User: The target is a polyketide cyclase from Streptomyces: MSGSIAQGTSQTHGNAHILHFLVRLPKRMEDVWPAVATPEGLSGWCTAVGFLQPRLDGAVSLPELGSGRVTAWDVDRVAEYTLEGGGRLRFHLERDGDTASVLRFTREFRGEGENEAVWRTRFERLIEYLGRG

The starting binder is a nanobody: QVQLQESGGGLVQAGGSLRLSCAASGYTSGIDVMGWYRQAPGKEREFVAAIDLDGTTGYADSVKGRFTISRDNAKNTVYLQMNSLKPEDTAVYYCAARVTGRRSRWYWGQGTQVTVSS

A model of the two together, with the target as the first chain:
């Protein structure tokens, strides 16, 4: 089974934006985890990573999105990055049987920036990225 | 509560080198990461390089192989050795430091100008 974007929605209140995506992946959450939790993984499909300390309260710098800290870190399950002035990115993996997983993604930000279409394209790249390996 | 003072900027010809320094003062015992960002006219501020207390480094792709970050923990000072400079490296370079504790955050210096002429 190929991966797919099962759901994608957006909410806007003034200049504050929240994007939600549900992505079904044909890989176990343990095999997906490096794609959302390492510089090499994130840089391969999502956004360039300048610096990442992979632990709760670790430093993170994403050249295109901002700098901040890791605000949730539960190996194989949750990685959350909160950026000063750049909002928040939350990757939440759930097991889906023996061979698949579901990624629940939340993006919060203010002002101009990413829209739903940009993130759909990024998740299409994630699916391709995981298919290579 | 952390003050950052950059130095070492200036005018240099393409292909040349500069070394930036940034000294931290104030509440320095909580600093775990120091680094550099830059902002060219009309562009957003972008990450350049960072280094933590353990010596782990990160670099933007555009500077990898040309820039080297280092730190002197005893002096609470971070350095950026910039070699093979190009006109596109022209920017204000900002020192940054991340302070850990109850509410971790990044602090920023005032910036130092680097201008690379062709």
């Amino acid at each position: 089974m190929s991966g797919s974007i099962a759901q994608g929605t957006s909410q806007t209140h003034g200049n504050a934006h929240i994007l939600h995506f549900l992505v079904r992946l044909p890989k176990r959450m343990e095999d997906v985890w490096p794609a959302v939790a390492t510089p090499e993984g994130l840089s391969g499909w999502c956004t360039a990573v300048g610096f990442l300390q992979p632990r709760l309260d670790g430093a993170v710098s994403l050249p295109e999105l901002g700098s901040g800290r890791v605000t949730a870190w539960d190996v194989d399950r949750v990685a959350e990055y909160t950026l000063e002035g750049g909002g928040r990115l939350r990757f939440h993996l759930e097991r889906d049987g023996d061979t698949a997983s579901v990624l629940r993604f939340t993006r919060e930000f203010r002002g101009e920036g990413e829209n739903e279409a940009v993130w759909r394209t990024r998740f299409e790249r994630l699916i391709e990225y995981l298919g290579r390996g | 509560q952390v003050q950052l003072q950059e130095s070492g900027g200036g005018l240099v010809q393409a292909g040349g080198s500069l070394r930036l320094s940034c000294a931290a003062s104030g509440y320095t015992s909580g600093i775990d990461v120091m680094g550099w960002y830059r902002q060219a006219p009309g562009k957003e501020r972008e990450f350049v390089a960072a280094i933590d207390l353990d010596g782990t480094t990160g670099y933007a792709d555009s500077v990898k192989g040309r820039f080297t970050i280092s730190r002197d923990n005893a002096k609470n000072t971070v350095y950026l050795q910039m070699n093979s400079l190009k006109p596109e490296d022209t920017a204000v370079y900002y020192c940054a430091a991340r302070v850990t504790g109850r509410r971790s955050r990044w602090y920023w210096g005032q910036g130092t100008q680097v201008t690379v002429s062709s």

Where do they meet?

Advisor: The modelled site lies mostly on target strands, including Phe51, Gln53, Asp57 to Leu62, Ser67 and Arg69, plus loop residues Arg55, Pro63, Gly68 and Glu84. The nanobody uses all three CDR loops and framework residues Tyr37 and Phe47. Numbering is sequential along each chain, not by an antibody scheme. All structures and outcomes here are computed predictions, with no lab measurement behind them.

User: Binder Ala50 in CDR2 rests against target Phe51. Arg98 in CDR3 forms a salt bridge and a hydrogen bond with target Asp57 and touches Gly58 and Ala59. Is A50M+R98F likely to hurt the interaction?

Advisor: No, it is predicted to help greatly, and both mutations carry forward. Met50 stays on Phe51, while Phe98 gives up Asp57 and lies against target Gly58, Ala59 and Arg69. Binder Asp32 gains target Gln53 and Arg55, and binder Val33 reaches Gln53, though binder Phe47 loses target Phe51 and Ser61. A neutral ring may suit Arg69 better than another positive charge, but neither mutation can be credited alone.

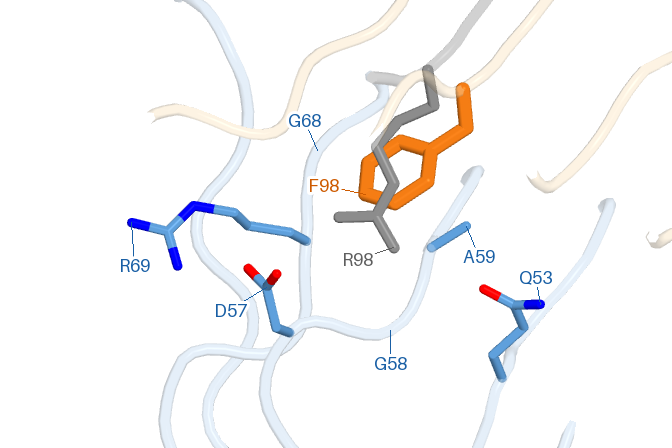
R98F beside target Asp57, Gly58, Ala59 and Arg69, with the old side chain gray, the new one orange and target residues blue. Only one of the repeated predictions is pictured each time, with dashes for its possible hydrogen bonds; the text follows the consensus of the predictions, so the two can differ.

User: Binder Trp106 in CDR3 touches target Ala59, Ser61, Ser67, Gly68 and Glu84, and hydrogen-bonds to the Val60 and Gly68 backbones. Its own backbone bonds to Glu84. With W106N, is binding predicted to drop?

Advisor: Yes, it is predicted to drop sharply, so Trp106 stays. No reliable bound arrangement emerges. Asparagine can form hydrogen bonds but is probably too small to cover the same surface.

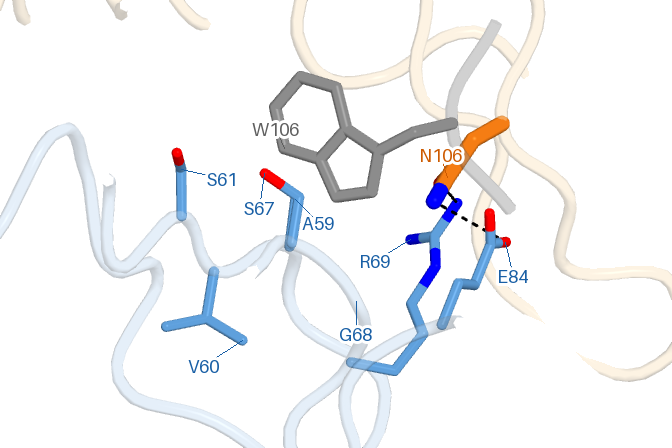
W106N among target Val60, Ser61, Ser67, Gly68 and Glu84.

User: Binder Thr56 in CDR2 only grazes target Phe51. Where does T56I stand against the best design so far?

Advisor: Ahead in predicted binding, so it is kept. Ile56 still only grazes Phe51, while binder Met50 gains contact with target Ser61. The benefit may be indirect, through the way CDR2 settles.

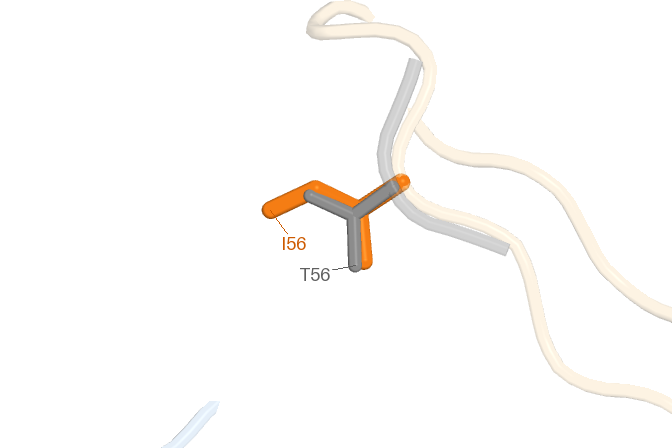
T56I, with no target residue close enough to be drawn.

User: Binder Asp52 in CDR2 lies against target Phe51 and hydrogen-bonds to Gln53. Would you expect D52Q to loosen the hold?

Advisor: Yes, the modelled hold loosens greatly, and Asp52 stays. Gln52 keeps both contacts, but binder Val33 loses target Ala59 and binder Met50 loses target Ser61. The longer side chain may disturb its neighbours, or the negative charge may matter near target Arg55.

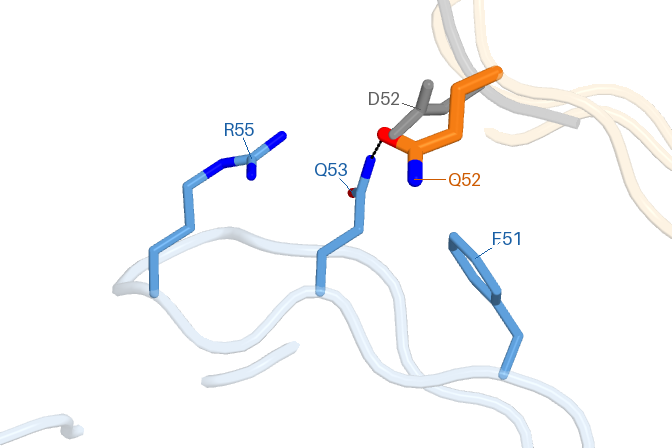
D52Q with target Phe51, Gln53 and Arg55.

User: Binder Arg105 in CDR3 just brushes target Glu84. Is binding lost with R105S?

Advisor: Predicted binding declines, so Arg105 stays. Serine also brushes Glu84, so the contacts don't explain the difference. Losing a longer-range attraction to that acidic residue is one possibility.

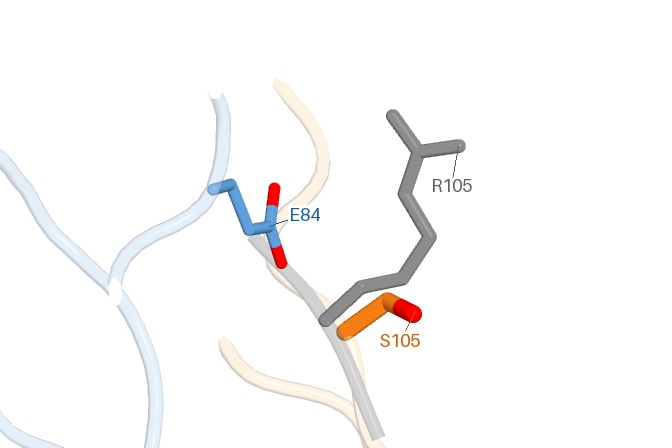
R105S beside target Glu84.

User: W106L replaces the binder tryptophan lying against target Ala59, Ser67, Gly68 and Glu84. Is that likely to hurt?

Advisor: Yes, it is predicted to hurt badly, and it is dropped. The binder cannot be placed with confidence. Hydrophobicity alone seems insufficient, since leucine lacks tryptophan's broad, flat ring and its hydrogen-bond donor.

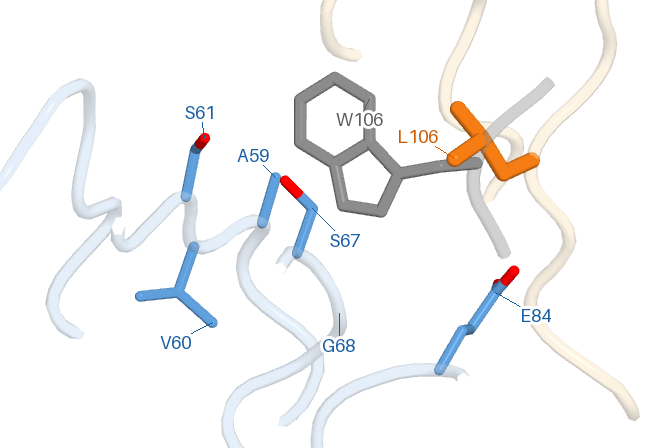
W106L among target Ala59, Ser67, Gly68 and Glu84.

User: Binder Asp32 in CDR1 hydrogen-bonds to target Gln53 and forms a salt bridge with Arg55. Suppose D32Y is introduced. Does predicted binding fall?

Advisor: Yes, it is predicted to fall steeply, so Asp32 remains. The complex is too uncertain to read new contacts from. Tyrosine removes the charge that pairs with Arg55 and may be too bulky for this polar spot.

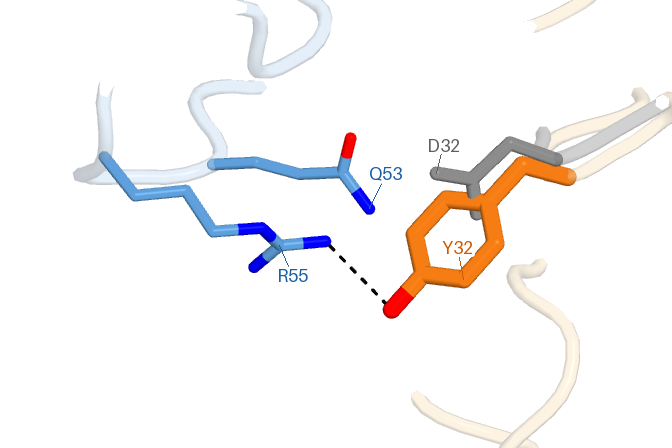
D32Y with target Gln53 and Arg55.

User: The binder's own Gly58, in CDR2, makes only marginal contact with target Phe51. How does G58T compare with the best design so far?

Advisor: It is far behind in predicted binding and is not kept. Thr58 presses against Phe51, but binder Met50 loses target Ser61. A side chain here may shift the neighbouring packing, or the backbone may need glycine's flexibility.

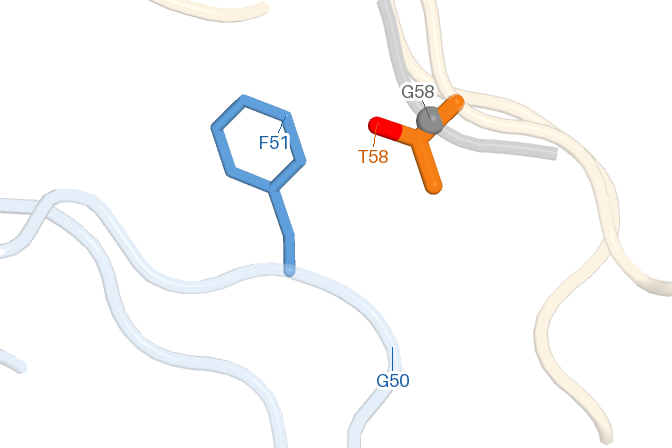
Binder G58T near target Gly50 and Phe51.

User: Binder Trp106 spans target Ala59, Ser67 and Glu84 and bonds to the Gly68 backbone. Would W106T loosen the hold?

Advisor: Yes, the predicted hold is much weaker, so tryptophan stays. There is no dependable bound structure. Small, branched threonine probably cannot bridge this patch, as with asparagine and leucine.

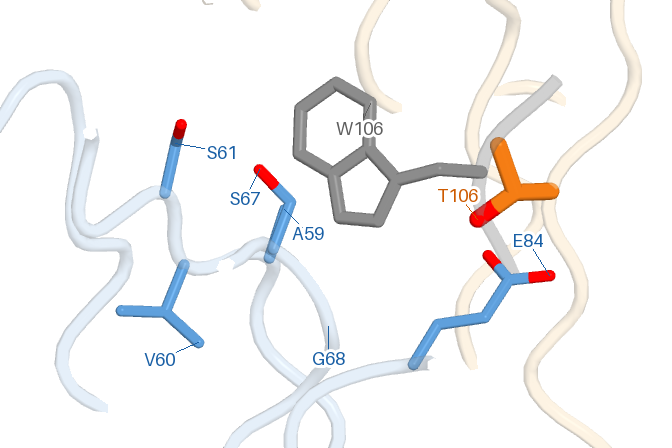
W106T among target Ala59, Ser67, Gly68 and Glu84.

User: Binder Asp32 and Asp52 both hydrogen-bond to target Gln53, with the former also meeting Arg55 and the latter Phe51. Is binding lost with D32S+D52R?

Advisor: Computed binding declines severely, and neither mutation is kept. The binder's placement becomes uncertain. Removing two negative charges and adding a positive one near target Arg55 plausibly turns attraction into repulsion, though the two effects aren't separated.

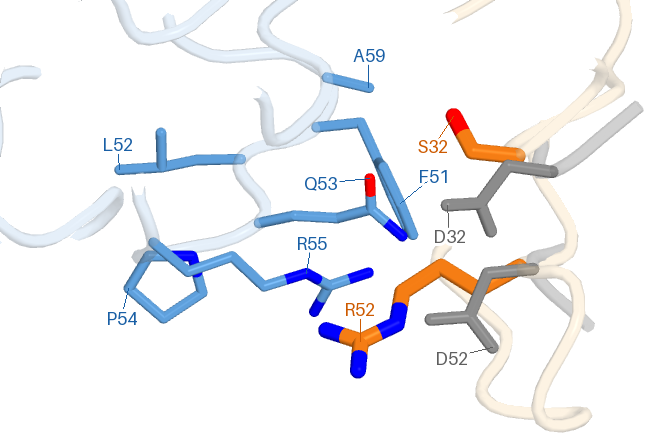
D32S+D52R laid onto the earlier design's pose, near target Phe51, Gln53 and Arg55.

User: Binder Val33 in CDR1 nestles against target Phe51, Gln53 and Ala59, while binder Thr57 in CDR2 skims Phe51. Is V33D+T57V likely to harm the interaction?

Advisor: Yes, the predicted harm is large, and both are discarded. No trustworthy complex emerges. Burying a charge against Phe51 and Ala59 is a likely cost, but T57V may contribute too.

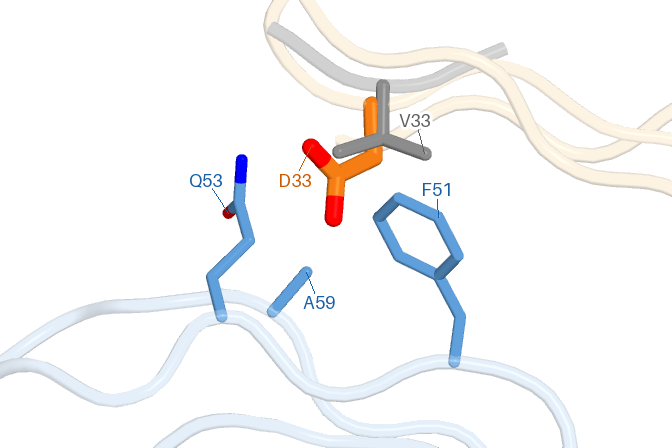
V33D laid onto the earlier design's pose, with target Phe51, Gln53 and Ala59.

User: Binder Gly58 hardly reaches target Phe51, and binder Ser104 in CDR3 hydrogen-bonds to target Asp57. Assuming G58E+S104R, is binding predicted to drop?

Advisor: Yes, a large drop is predicted, so neither carries forward. Glu58 meets Phe51 and binder Met50 loses target Ser61, echoing G58T. Arg104 forms a salt bridge with Asp57 but also comes close to target Arg69. Either crowding at position 58 or repulsion between the arginines could outweigh the new bridge.

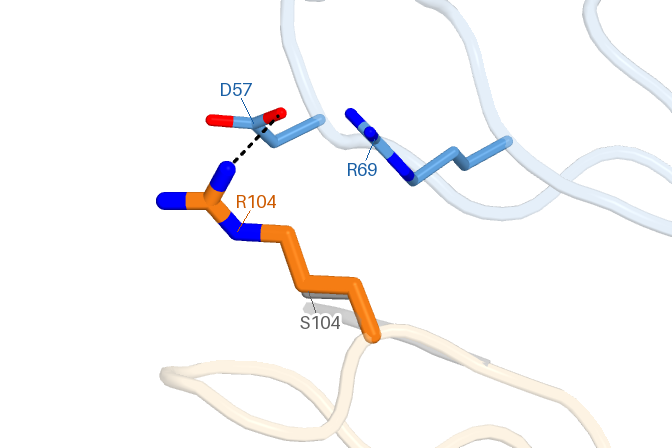
S104R with target Asp57 and Arg69.

User: Binder Asp32 pairs with target Gln53 and Arg55, and binder Phe98 covers target Gly58, Ala59 and Arg69. Where does D32G+F98W stand?

Advisor: Far behind the best design so far in predicted binding, so it is set aside. Its contacts can't be assigned reliably. Losing the Asp32 salt bridge fits the other designs mutated there, and the effect of the larger ring alone remains unknown.

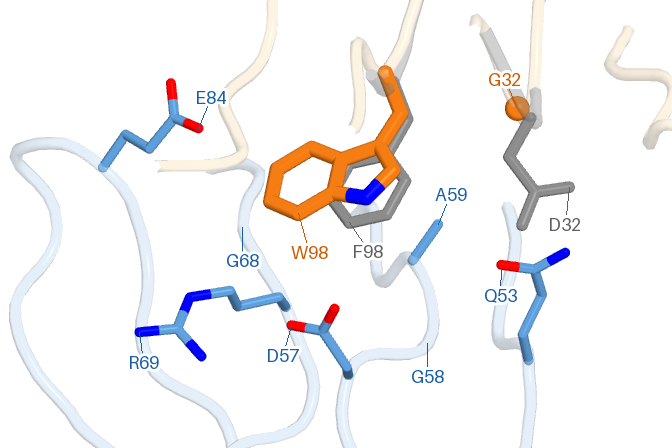
D32G+F98W laid onto the earlier design's pose, with target Gln53, Gly58, Ala59 and Arg69.

User: Binder Arg103 in CDR3 has no consistent contact with the target. Would you expect R103E to loosen the hold?

Advisor: No, the modelled hold tightens, and the mutation is kept. Glu103 has no consistent contact either, so direct interactions don't explain the gain. Reversing the charge may ease longer-range repulsion from target Arg69.

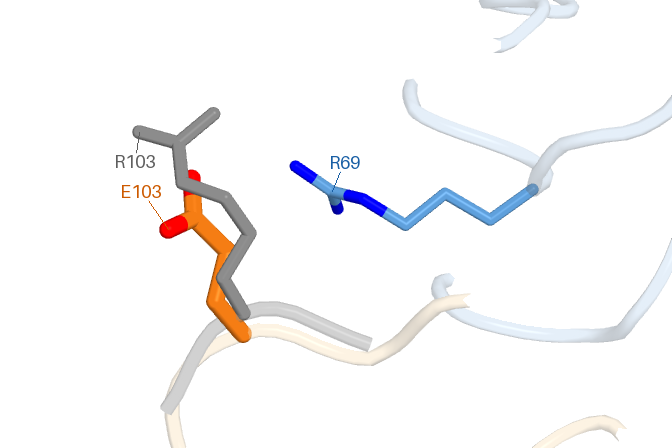
R103E with target Arg69.

User: Binder Ile56 grazes target Phe51, while binder Trp106 covers Ala59, Ser61, Ser67, Gly68 and Glu84 on the target and bonds to the Val60 and Gly68 backbones. Is binding lost with I56T+W106Y?

Advisor: Predicted binding declines greatly, and neither is kept. Tyr106 retains much of the patch, including the bonds to Val60 and Glu84, but loses Ala59, Ser61 and the Gly68 hydrogen bond. Thr56 rests on Phe51. Binder Val33 loses target Ala59, binder Met50 loses target Ser61, and framework contacts shift. Tyrosine seems only a partial substitute, although undoing the helpful T56I may share the blame.

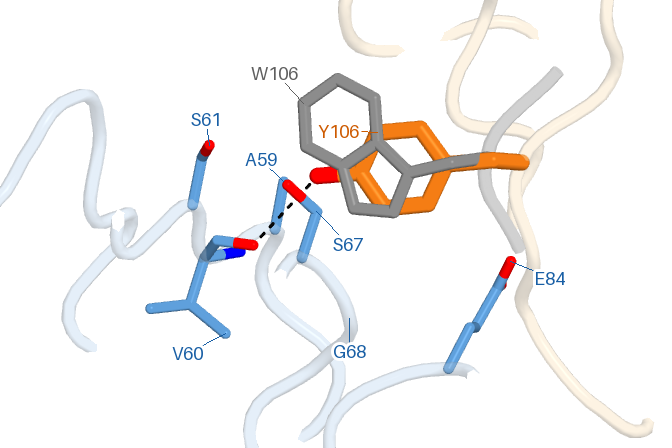
W106Y among target Ala59, Val60, Ser61, Gly68 and Glu84.

User: Which design is best overall?

Advisor: A50M+T56I+R98F+R103E, which is predicted to bind far better than the start and has a confidently modelled interface: QVQLQESGGGLVQAGGSLRLSCAASGYTSGIDVMGWYRQAPGKEREFVAMIDLDGITGYADSVKGRFTISRDNAKNTVYLQMNSLKPEDTAVYYCAAFVTGRESRWYWGQGTQVTVSS

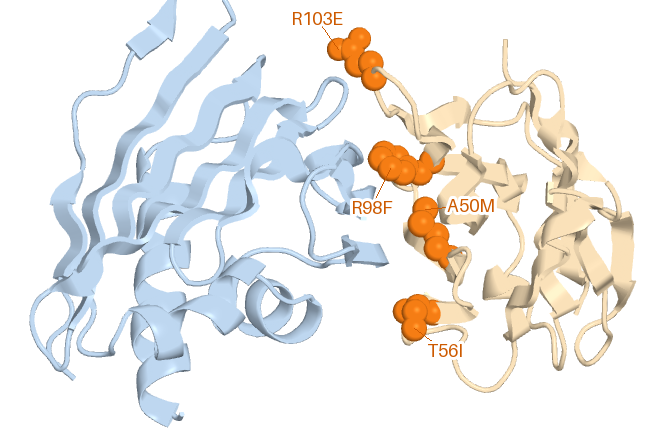
The final complex, with the target pale blue, the binder pale orange and side chains that differ from the start as orange spheres.

User: What does this target want from a binder?

Advisor: The predictions favor tryptophan at binder position 106, combining broad packing with hydrogen bonds to the target backbone. They favor short acidic side chains at 32 and 52, both bonding to target Gln53, with Asp32 also pairing with Arg55. Nonpolar Val33 and Met50 cover target Phe51, and Phe98 lies on target Gly58, Ala59 and Arg69, though the gain from Met50 and Phe98 is seen only as a pair. Binder Tyr37 and Phe47 rest on target Pro63, and binder Ser104 bonds to target Asp57. At the binder's margins, Ile56, Glu103 and Arg105 are preferred despite little or no contact.

The predictions argue against shrinking Trp106, replacing either aspartate or giving binder Gly58 a side chain. Less certainly, because the evidence comes from paired mutations, they also disfavor a charge at binder position 33 and added positive charge near target Arg55 or Arg69.